Designing a nanobody against a freshwater metagenome protein

A lone tyrosine was the only aromatic residue in this binding site, among the loops, strand and helix of an unannotated protein from a freshwater metagenome. The sequence studied may be just one domain of that protein.

Target sequence: MIKNGIATYPVLGVSIDMKYEGDGALISKSDKAILPGGPAALAGLKGGDIITKFEGRTINSAEELIVAIRAKSVGDKAVLTYIRNGVTSTATVTLQAGK

Starting nanobody: EVQLLESGGGLVQPGGSLRLSCAASGRTFSLLDIGWFRQAPGKGREFVATILWSGTTTYYGDSVKGRFTISRDNSKNTAYLQMNSLRAEDTAVYYCAAVFMDYGGPGDPELYSYWGQGTQVTVSS

Structure prediction before any mutation:
């Protein structure tokens, strides 16, 4: 979040495990990796989910996910694809302002 | 992969100042949130400060608020911790840490993916 009148930026409300070496962006497995009340929480995402697409774009790394989120606007809906326990699912999030 | 190297630690008298540096390798520094944590002997890691990737949002632990200032220079891939009005209780190994977080939850070390090796700060008369 940018303070003192500076424009806010869109967030998904997750912490990413940067040491994950597989394809996709792994949400950290910590129970603190999902911001309570944030876009990911409201869409049912959980720690340990691997995000593999964002708005139709394949996500191969944490960096690609972060760049993709930052290209959106606060309030945008975004469809993402994730893997949980080997099962692929989709979720729709509504991006919120970063604090 | 990101590697972090702290520097600037040392011995200083109470009331003195030190500036710690955290140099990062790789081109992803501008995407990273950077935190400083410290660990005194026999204690757990304590949150000191975080600066978000944008460089404008900062968080401080209650014990250092008003005395320490975190900053970053993305052109040098480096974050800094300016420590003023140092006290004996600031004696610790200071670690920088980095993560891609897209929200401000800065105080929990388990959320940080990359850690430096630490630099010793000793405040003693």
């Amino acid at each position: 979040m940018i303070k003192n009148g500076i424009a806010t930026y869109p967030v998904l409300g997750v912490s990413i495990d940067m040491k994950y070496e597989g394809d996709g962006a792994l949400i950290s497995k910590s129970d603190k990796a999902i911001l309570p009340g944030g876009p990911a929480a409201l869409a049912g995402l959980k720690g340990g989910d691997i995000i593999t697409k964002f708005e139709g774009r394949t996500i191969n790394s944490a960096e690609e996910l972060i760049v993709a989120i930052r290209a959106k606007s606060v309030g945008d809906k975004a469809v993402l694809t994730y893997i949980r326990n080997g099962v692929t699912s989709t979720a729709t999030v509504t991006l919120q302002a970063g604090k | 992969e990101v590697q972090l190297l702290e520097s600037g630690g040392g011995l200083v008298q109470p009331g003195g100042s030190l500036r710690l540096s955290c140099a990062a390798s790789g081109r992803t520094f501008s995407l990273l949130d950077i935190g400083w944590f410290r660990q005194a002997p026999g204690k757990g890691r304590e949150f000191v400060a975080t600066i978000l990737w944008s460089g404008t949002t900062t968080y401080y632990g209650d014990s250092v608020k008003g005395r320490f200032t975190i900053s970053r220079d993305n052109s040098k891939n480096t974050a800094y911790l300016q420590m003023n009005s140092l006290r004996a209780e600031d004696t610790a190994v200071y670690y920088c840490a980095a993560v891609f977080m897209d929200y401000g939850g800065p105080g929990d070390p388990e959320l940080y993916s990359y850690w430096g090796q630490g630099t010793q700060v000793t405040v003693s008369s």

Every structure and effect reported here came from a model's calculations, not from measurement. Numbering runs sequentially along each chain, without an antibody scheme. Replacements were always in the nanobody, and each variant was compared with the parent sequence, the best design up to that point.

1. F100R, Y103W and L111T, all in CDR3, decreased predicted affinity. F100 had rested against target I16, M18 and I66, Y103 against G13, V14 and L35, and L111 against K32 and A33. The variant could not be placed reliably. Arginine plausibly suited the hydrophobic patch poorly, though its effect was not isolated. The parent was kept.

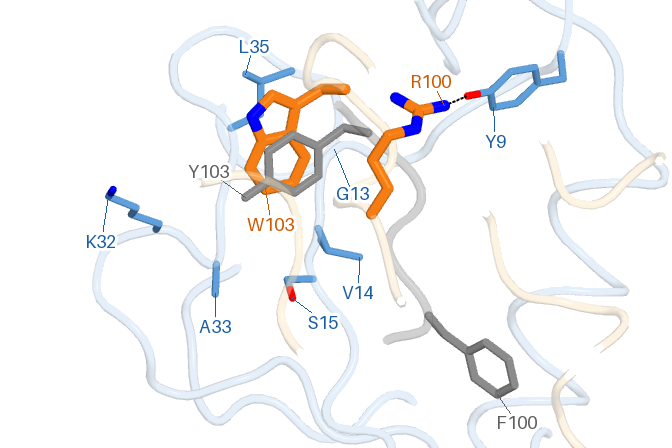
Y103W and F100R near target V14, S15 and L35, with old side chains gray, new ones orange and target residues blue. In every panel, a dashed line is a polar contact in that particular model; the text follows the consensus of the predictions, so the two can differ.

2. With T28V in CDR1 and M101I and D102N in CDR3, predicted affinity fell sharply. T28 had touched target E63, and M101 had touched S15. D102 had hydrogen-bonded to the backbone of target L12, G13 and V14. No dependable binding geometry emerged to explain the loss, and the parent stayed.

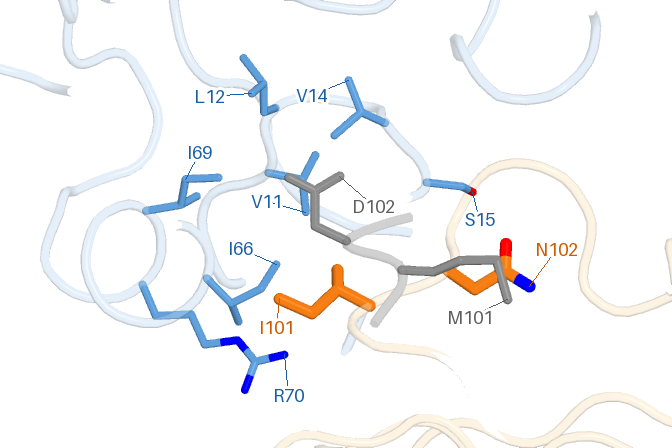
D102N and M101I laid onto the parent's pose, near target L12, V14 and S15.

3. L31R and D102E made the nanobody less likely to bind, by the model. In CDR1, L31 had packed against target E63, whereas arginine only grazed E63 and V67, forming no salt bridge. The longer E102 reached target I66 but lost the side-chain hydrogen bond to the V14 backbone. Either loss could have mattered, and both replacements were dropped.

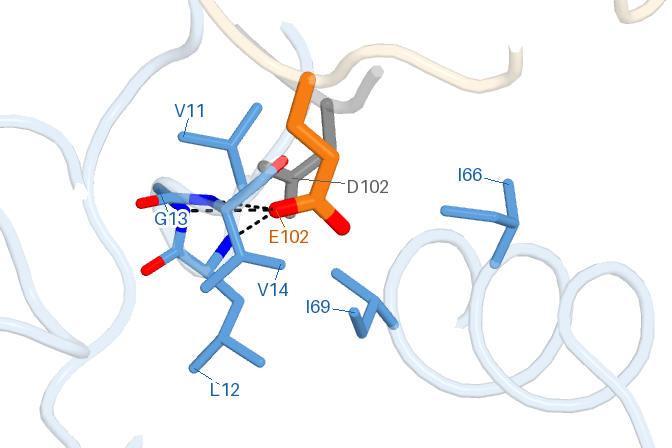
D102E beside target L12, G13, V14 and I66.

4. T57Y and S113I were predicted to destabilize the complex greatly. T57, in CDR2, had only brushed target K99, while S113, in CDR3, had hydrogen-bonded to the M18 backbone. Isoleucine has no hydroxyl for that bond, a possible cause, although the variant's placement was too uncertain to tell. Neither was kept.

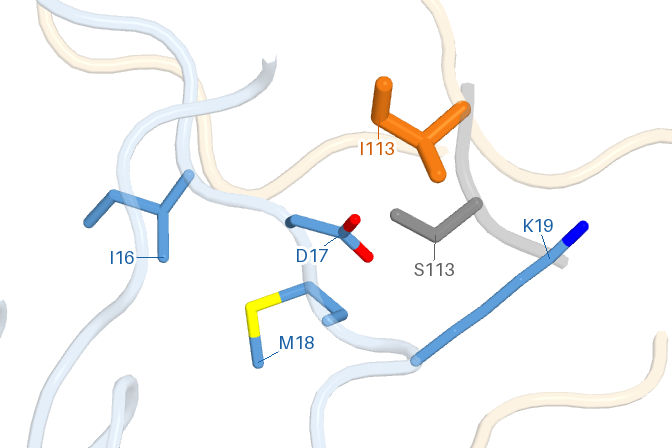
S113I near target D17, M18 and K19.

5. Predicted affinity decreased steeply with D108W and E110W in CDR3. D108 had formed a salt bridge with target K32, and E110 a hydrogen bond with S30. The model found no convincing arrangement for the variant. Bulky, neutral rings probably fitted this polar surface badly, and the parent was retained.

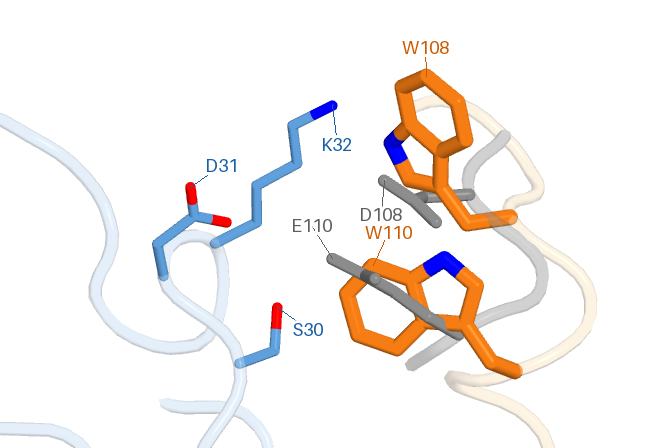
E110W and D108W near target S30, D31 and K32.

6. Y103N, L111R and S113N left the nanobody far less likely to bind, by the model. They removed the ring lying against target V14 and L35, put a positive charge where leucine had touched K32, and changed the hydrogen-bonding partner of M18. Charge repulsion may have contributed, but no trustworthy structure was obtained. The parent remained.

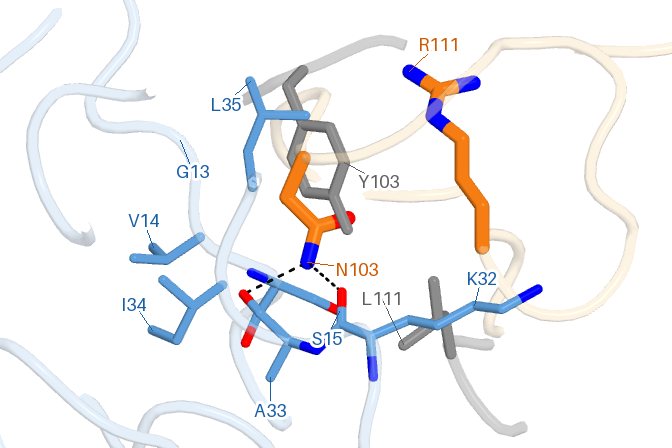
Y103N and L111R near target V14, K32, A33 and L35.

7. L31I with S113N lowered predicted affinity. I31 still met target E63 and also reached I66. N113 preserved the hydrogen bond to the M18 backbone, and its own backbone bonded to K19. Elsewhere, binder Y59 gained a bond to target K99 and E110 lost its packing on S30. These contacts did not explain the decline, and the variant was discarded.

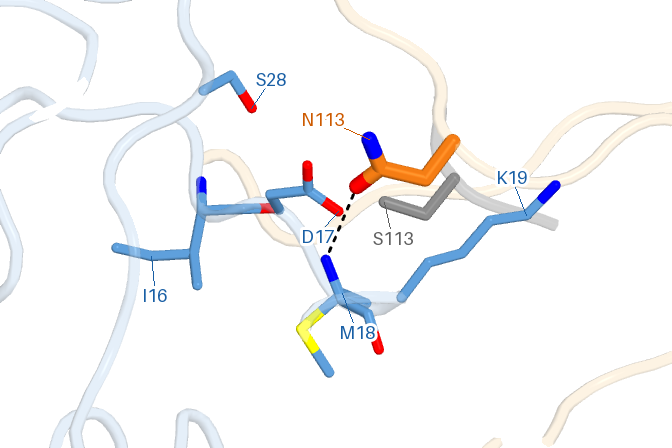
S113N beside target M18 and K19.

8. V99G and Y103D, in CDR3, increased predicted affinity greatly. Binder V99 had scarcely reached target I16 and M18, and glycine made no lasting contact. Y103 had lain against target G13, V14 and L35, whereas D103 met G98 and K99 at the C-terminus, hydrogen-bonding to the K99 backbone. Binder D102 gained packing on G13 and V14, though it lost a backbone bond to V14. Glycine's flexibility and aspartate's new partner may together have let the loop settle better. This variant became the parent sequence.

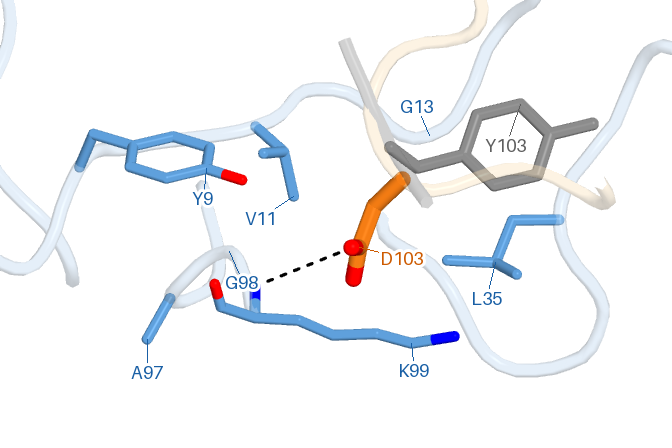
Y103D among target V11, L35, G98 and K99.

9. L52D in CDR2, with G104A and P106L in CDR3, was predicted to stabilize the complex. L52 had hardly touched target Y9, but aspartate packed against it and made a hydrogen bond. G104 had only skimmed L35, while alanine nestled against V14, I34 and L35 and bonded through its backbone to S15. L106 reached target M1, where proline had made no regular contact. Each position gained a partner, so the credit could not be divided. All three were carried forward.

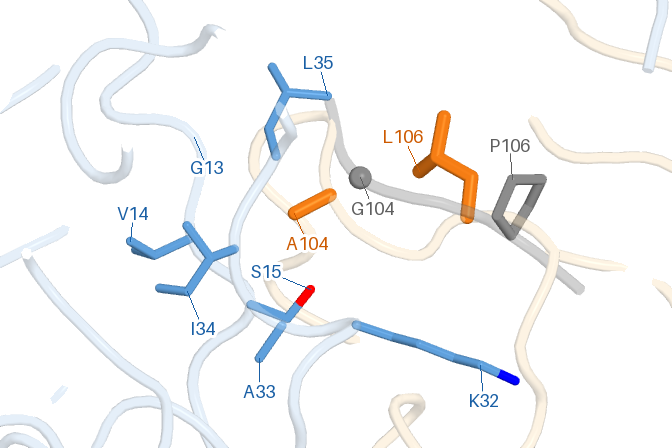
G104A and P106L, shown with target V14, S15, I34 and L35.

10. Predicted affinity rose with F100L and M101L. L100 kept the backbone hydrogen bond to target I16 and the packing on I16, M18 and I66, exchanging I69 for A62. Like methionine, L101 bonded to S15 through its backbone. Binder L31, D102 and D103 also gained packing, suggesting that the smaller side chain at 100 may have allowed a closer fit. Both leucines entered the parent sequence.

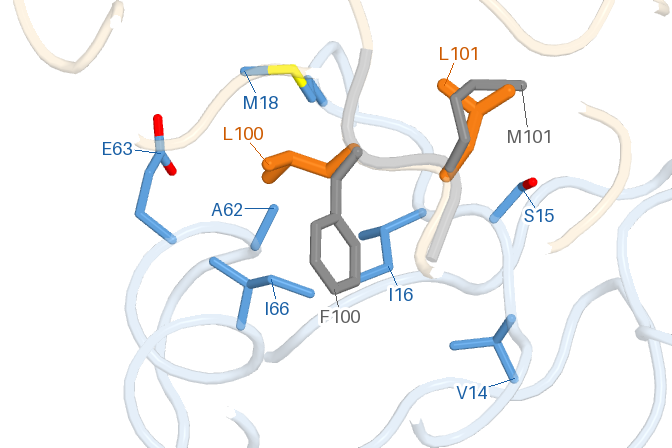
F100L and M101L near target S15, I16, M18, A62 and I66.

11. L101A, D102I and S113N brought a large fall in predicted affinity. Positions 101 and 102 lost steady contact with the target, including the hydrogen bonds to S15, L12 and G13, and L100 lost its bond to I16. N113 still held M18 and added D17 and K19. The damage probably centred on 102, since isoleucine's side chain cannot hydrogen-bond to backbone. The parent was unchanged.

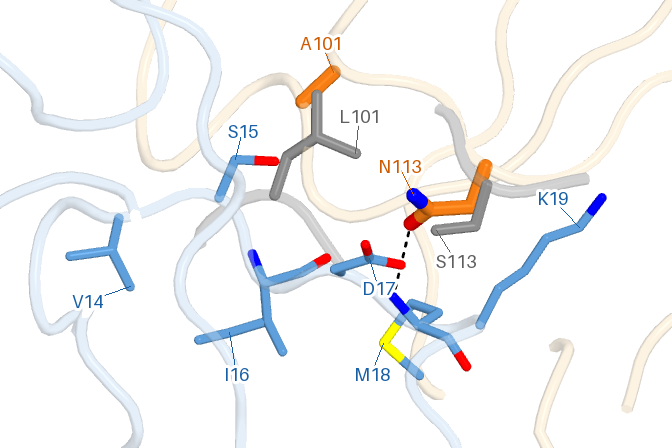
S113N and L101A near target S15, D17, M18 and K19.

12. A104S and E110Q decreased predicted affinity. Serine kept alanine's contacts and added hydrogen bonds to the backbone of target K32, A33 and L35. However, neutral Q110 lost glutamate's salt bridge to K32 and merely brushed S30, and binder L101 lost its bond to S15. These losses may have outweighed the new bonds. Neither replacement was adopted.

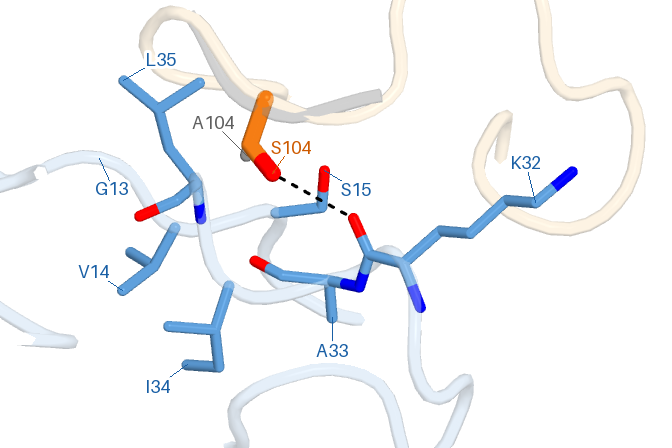
A104S beside target V14, K32, A33 and L35.

13. After W53M, L100H and A104L, the nanobody was much less likely to bind, by the model. In CDR2, W53 had packed on target Y9 and R70. Methionine kept R70 and reached I66 but left Y9, and binder D52 lost its packing there too. H100 brought a polar ring to the hydrophobic patch and lost A62. L104 touched more of the target, yet its bulk may have displaced the backbone, whose bond to S15 disappeared. The parent stood.

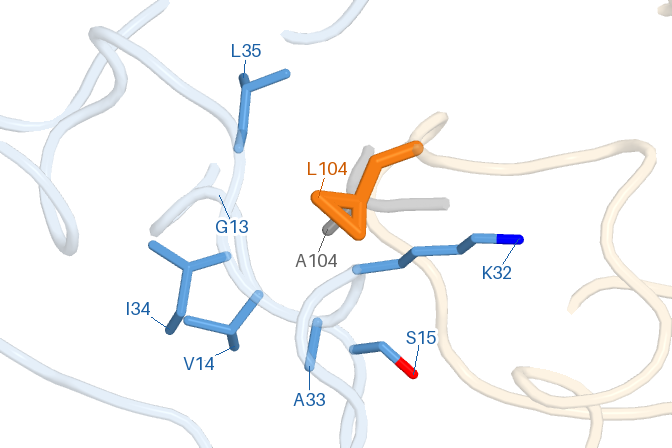
A104L among target V14, S15, A33, I34 and L35.

14. D102N and D108H left predicted affinity essentially unchanged. N102 gave up aspartate's contacts with target V11, L12 and I66, and instead hydrogen-bonded to V14, S15, K32 and A33. H108 touched K32 without the salt bridge, while binder E1 gained one with K19. New interactions apparently offset the old, so D102N alone was not a sufficient explanation for variant 2. The parent was kept.

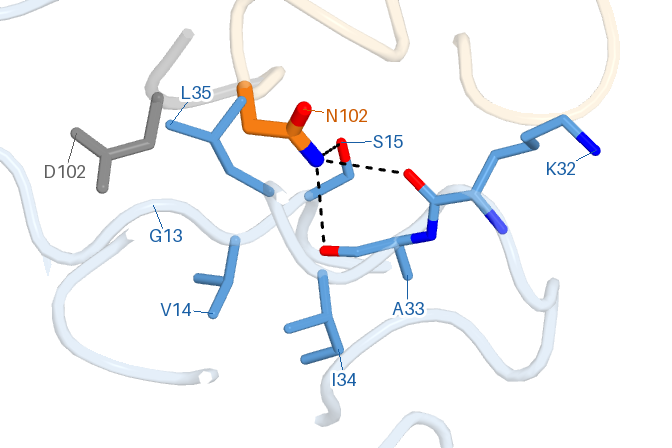
D102N near target V14, S15, K32 and A33, with the parent laid onto the new pose.

15. T28Y and L31E were predicted to destabilize the complex. Y28 packed against and hydrogen-bonded to target E63, where threonine no longer made stable contact. E31 kept the backbone bond to R70 but traded leucine's packing on E63 and V67 for a negative charge close to E63. That likely repulsion, along with the loss of binder E110's salt bridge to K32, could account for the result. Both were rejected.

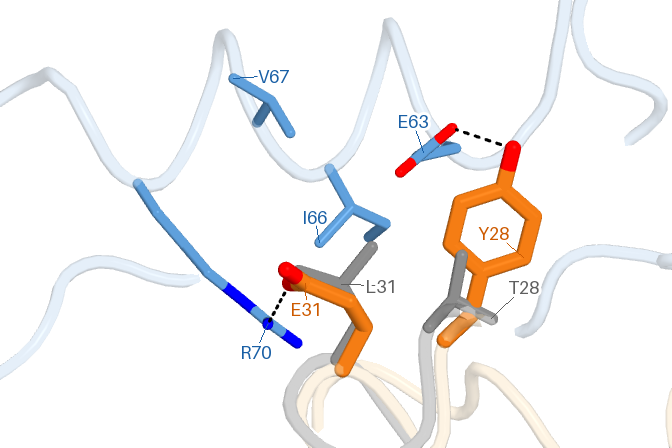
L31E and T28Y near target E63, V67 and R70.

16. Predicted affinity fell markedly with L31V, L101V and G105A. The shorter V31 hardly reached target E63 and R70, losing leucine's packing on the helix. V101 lost the backbone bond to S15, and A105, like glycine, only grazed S15 and K32. Binder D102 shifted away from V11 and L12. Valine's branching near the backbone may have disturbed the loops. None was carried forward.

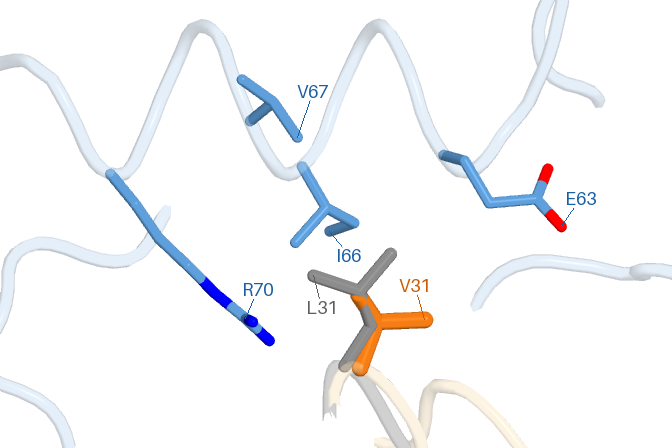
L31V beside target E63, V67 and R70.

The best design overall was variant 10, which carried L52D, V99G, F100L, M101L, Y103D, G104A and P106L. Its modelled interface was confident, and its predicted affinity was far higher than at the start.

Final nanobody: EVQLLESGGGLVQPGGSLRLSCAASGRTFSLLDIGWFRQAPGKGREFVATIDWSGTTTYYGDSVKGRFTISRDNSKNTAYLQMNSLRAEDTAVYYCAAGLLDDAGLGDPELYSYWGQGTQVTVSS

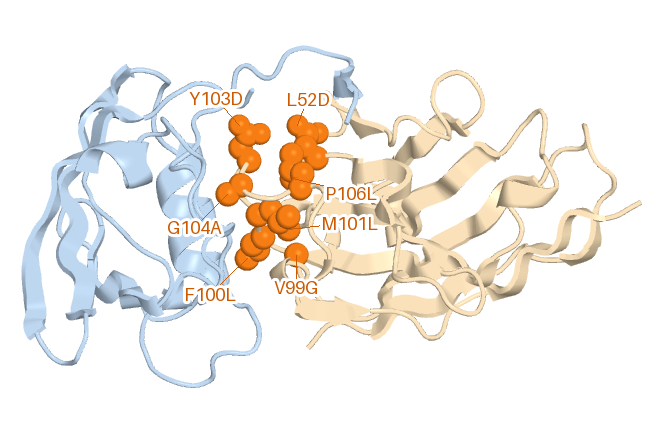
The whole final complex, with the target pale blue, the nanobody pale orange and side chains that differ from the start as orange spheres.

The predictions favored a CDR3 that hydrogen-bonded along the target loop from L12 to M18. That meant leucines at binder positions 100 and 101, with L100 covering the I16, M18 and I66 patch, a short polar residue at 102, and serine at 113. They also favored glycine at 99, aspartate at 103 toward the target's C-terminus, a small alanine at 104 against V14 and L35, and acids at 108 and 110 facing K32. Outside CDR3, L31 lay on the helix, D52 and W53 held Y9, and residues 57 to 60 met the target's N-terminal segment.

Because replacements came in groups, the warnings are inferences. The predictions argued against charged or β-branched residues at 31, polar ones at 100, a hydrophobic one at 102, and bulk at 104, 108 or 110. Extra contacts alone did not ensure higher predicted affinity, particularly when existing backbone hydrogen bonds were lost.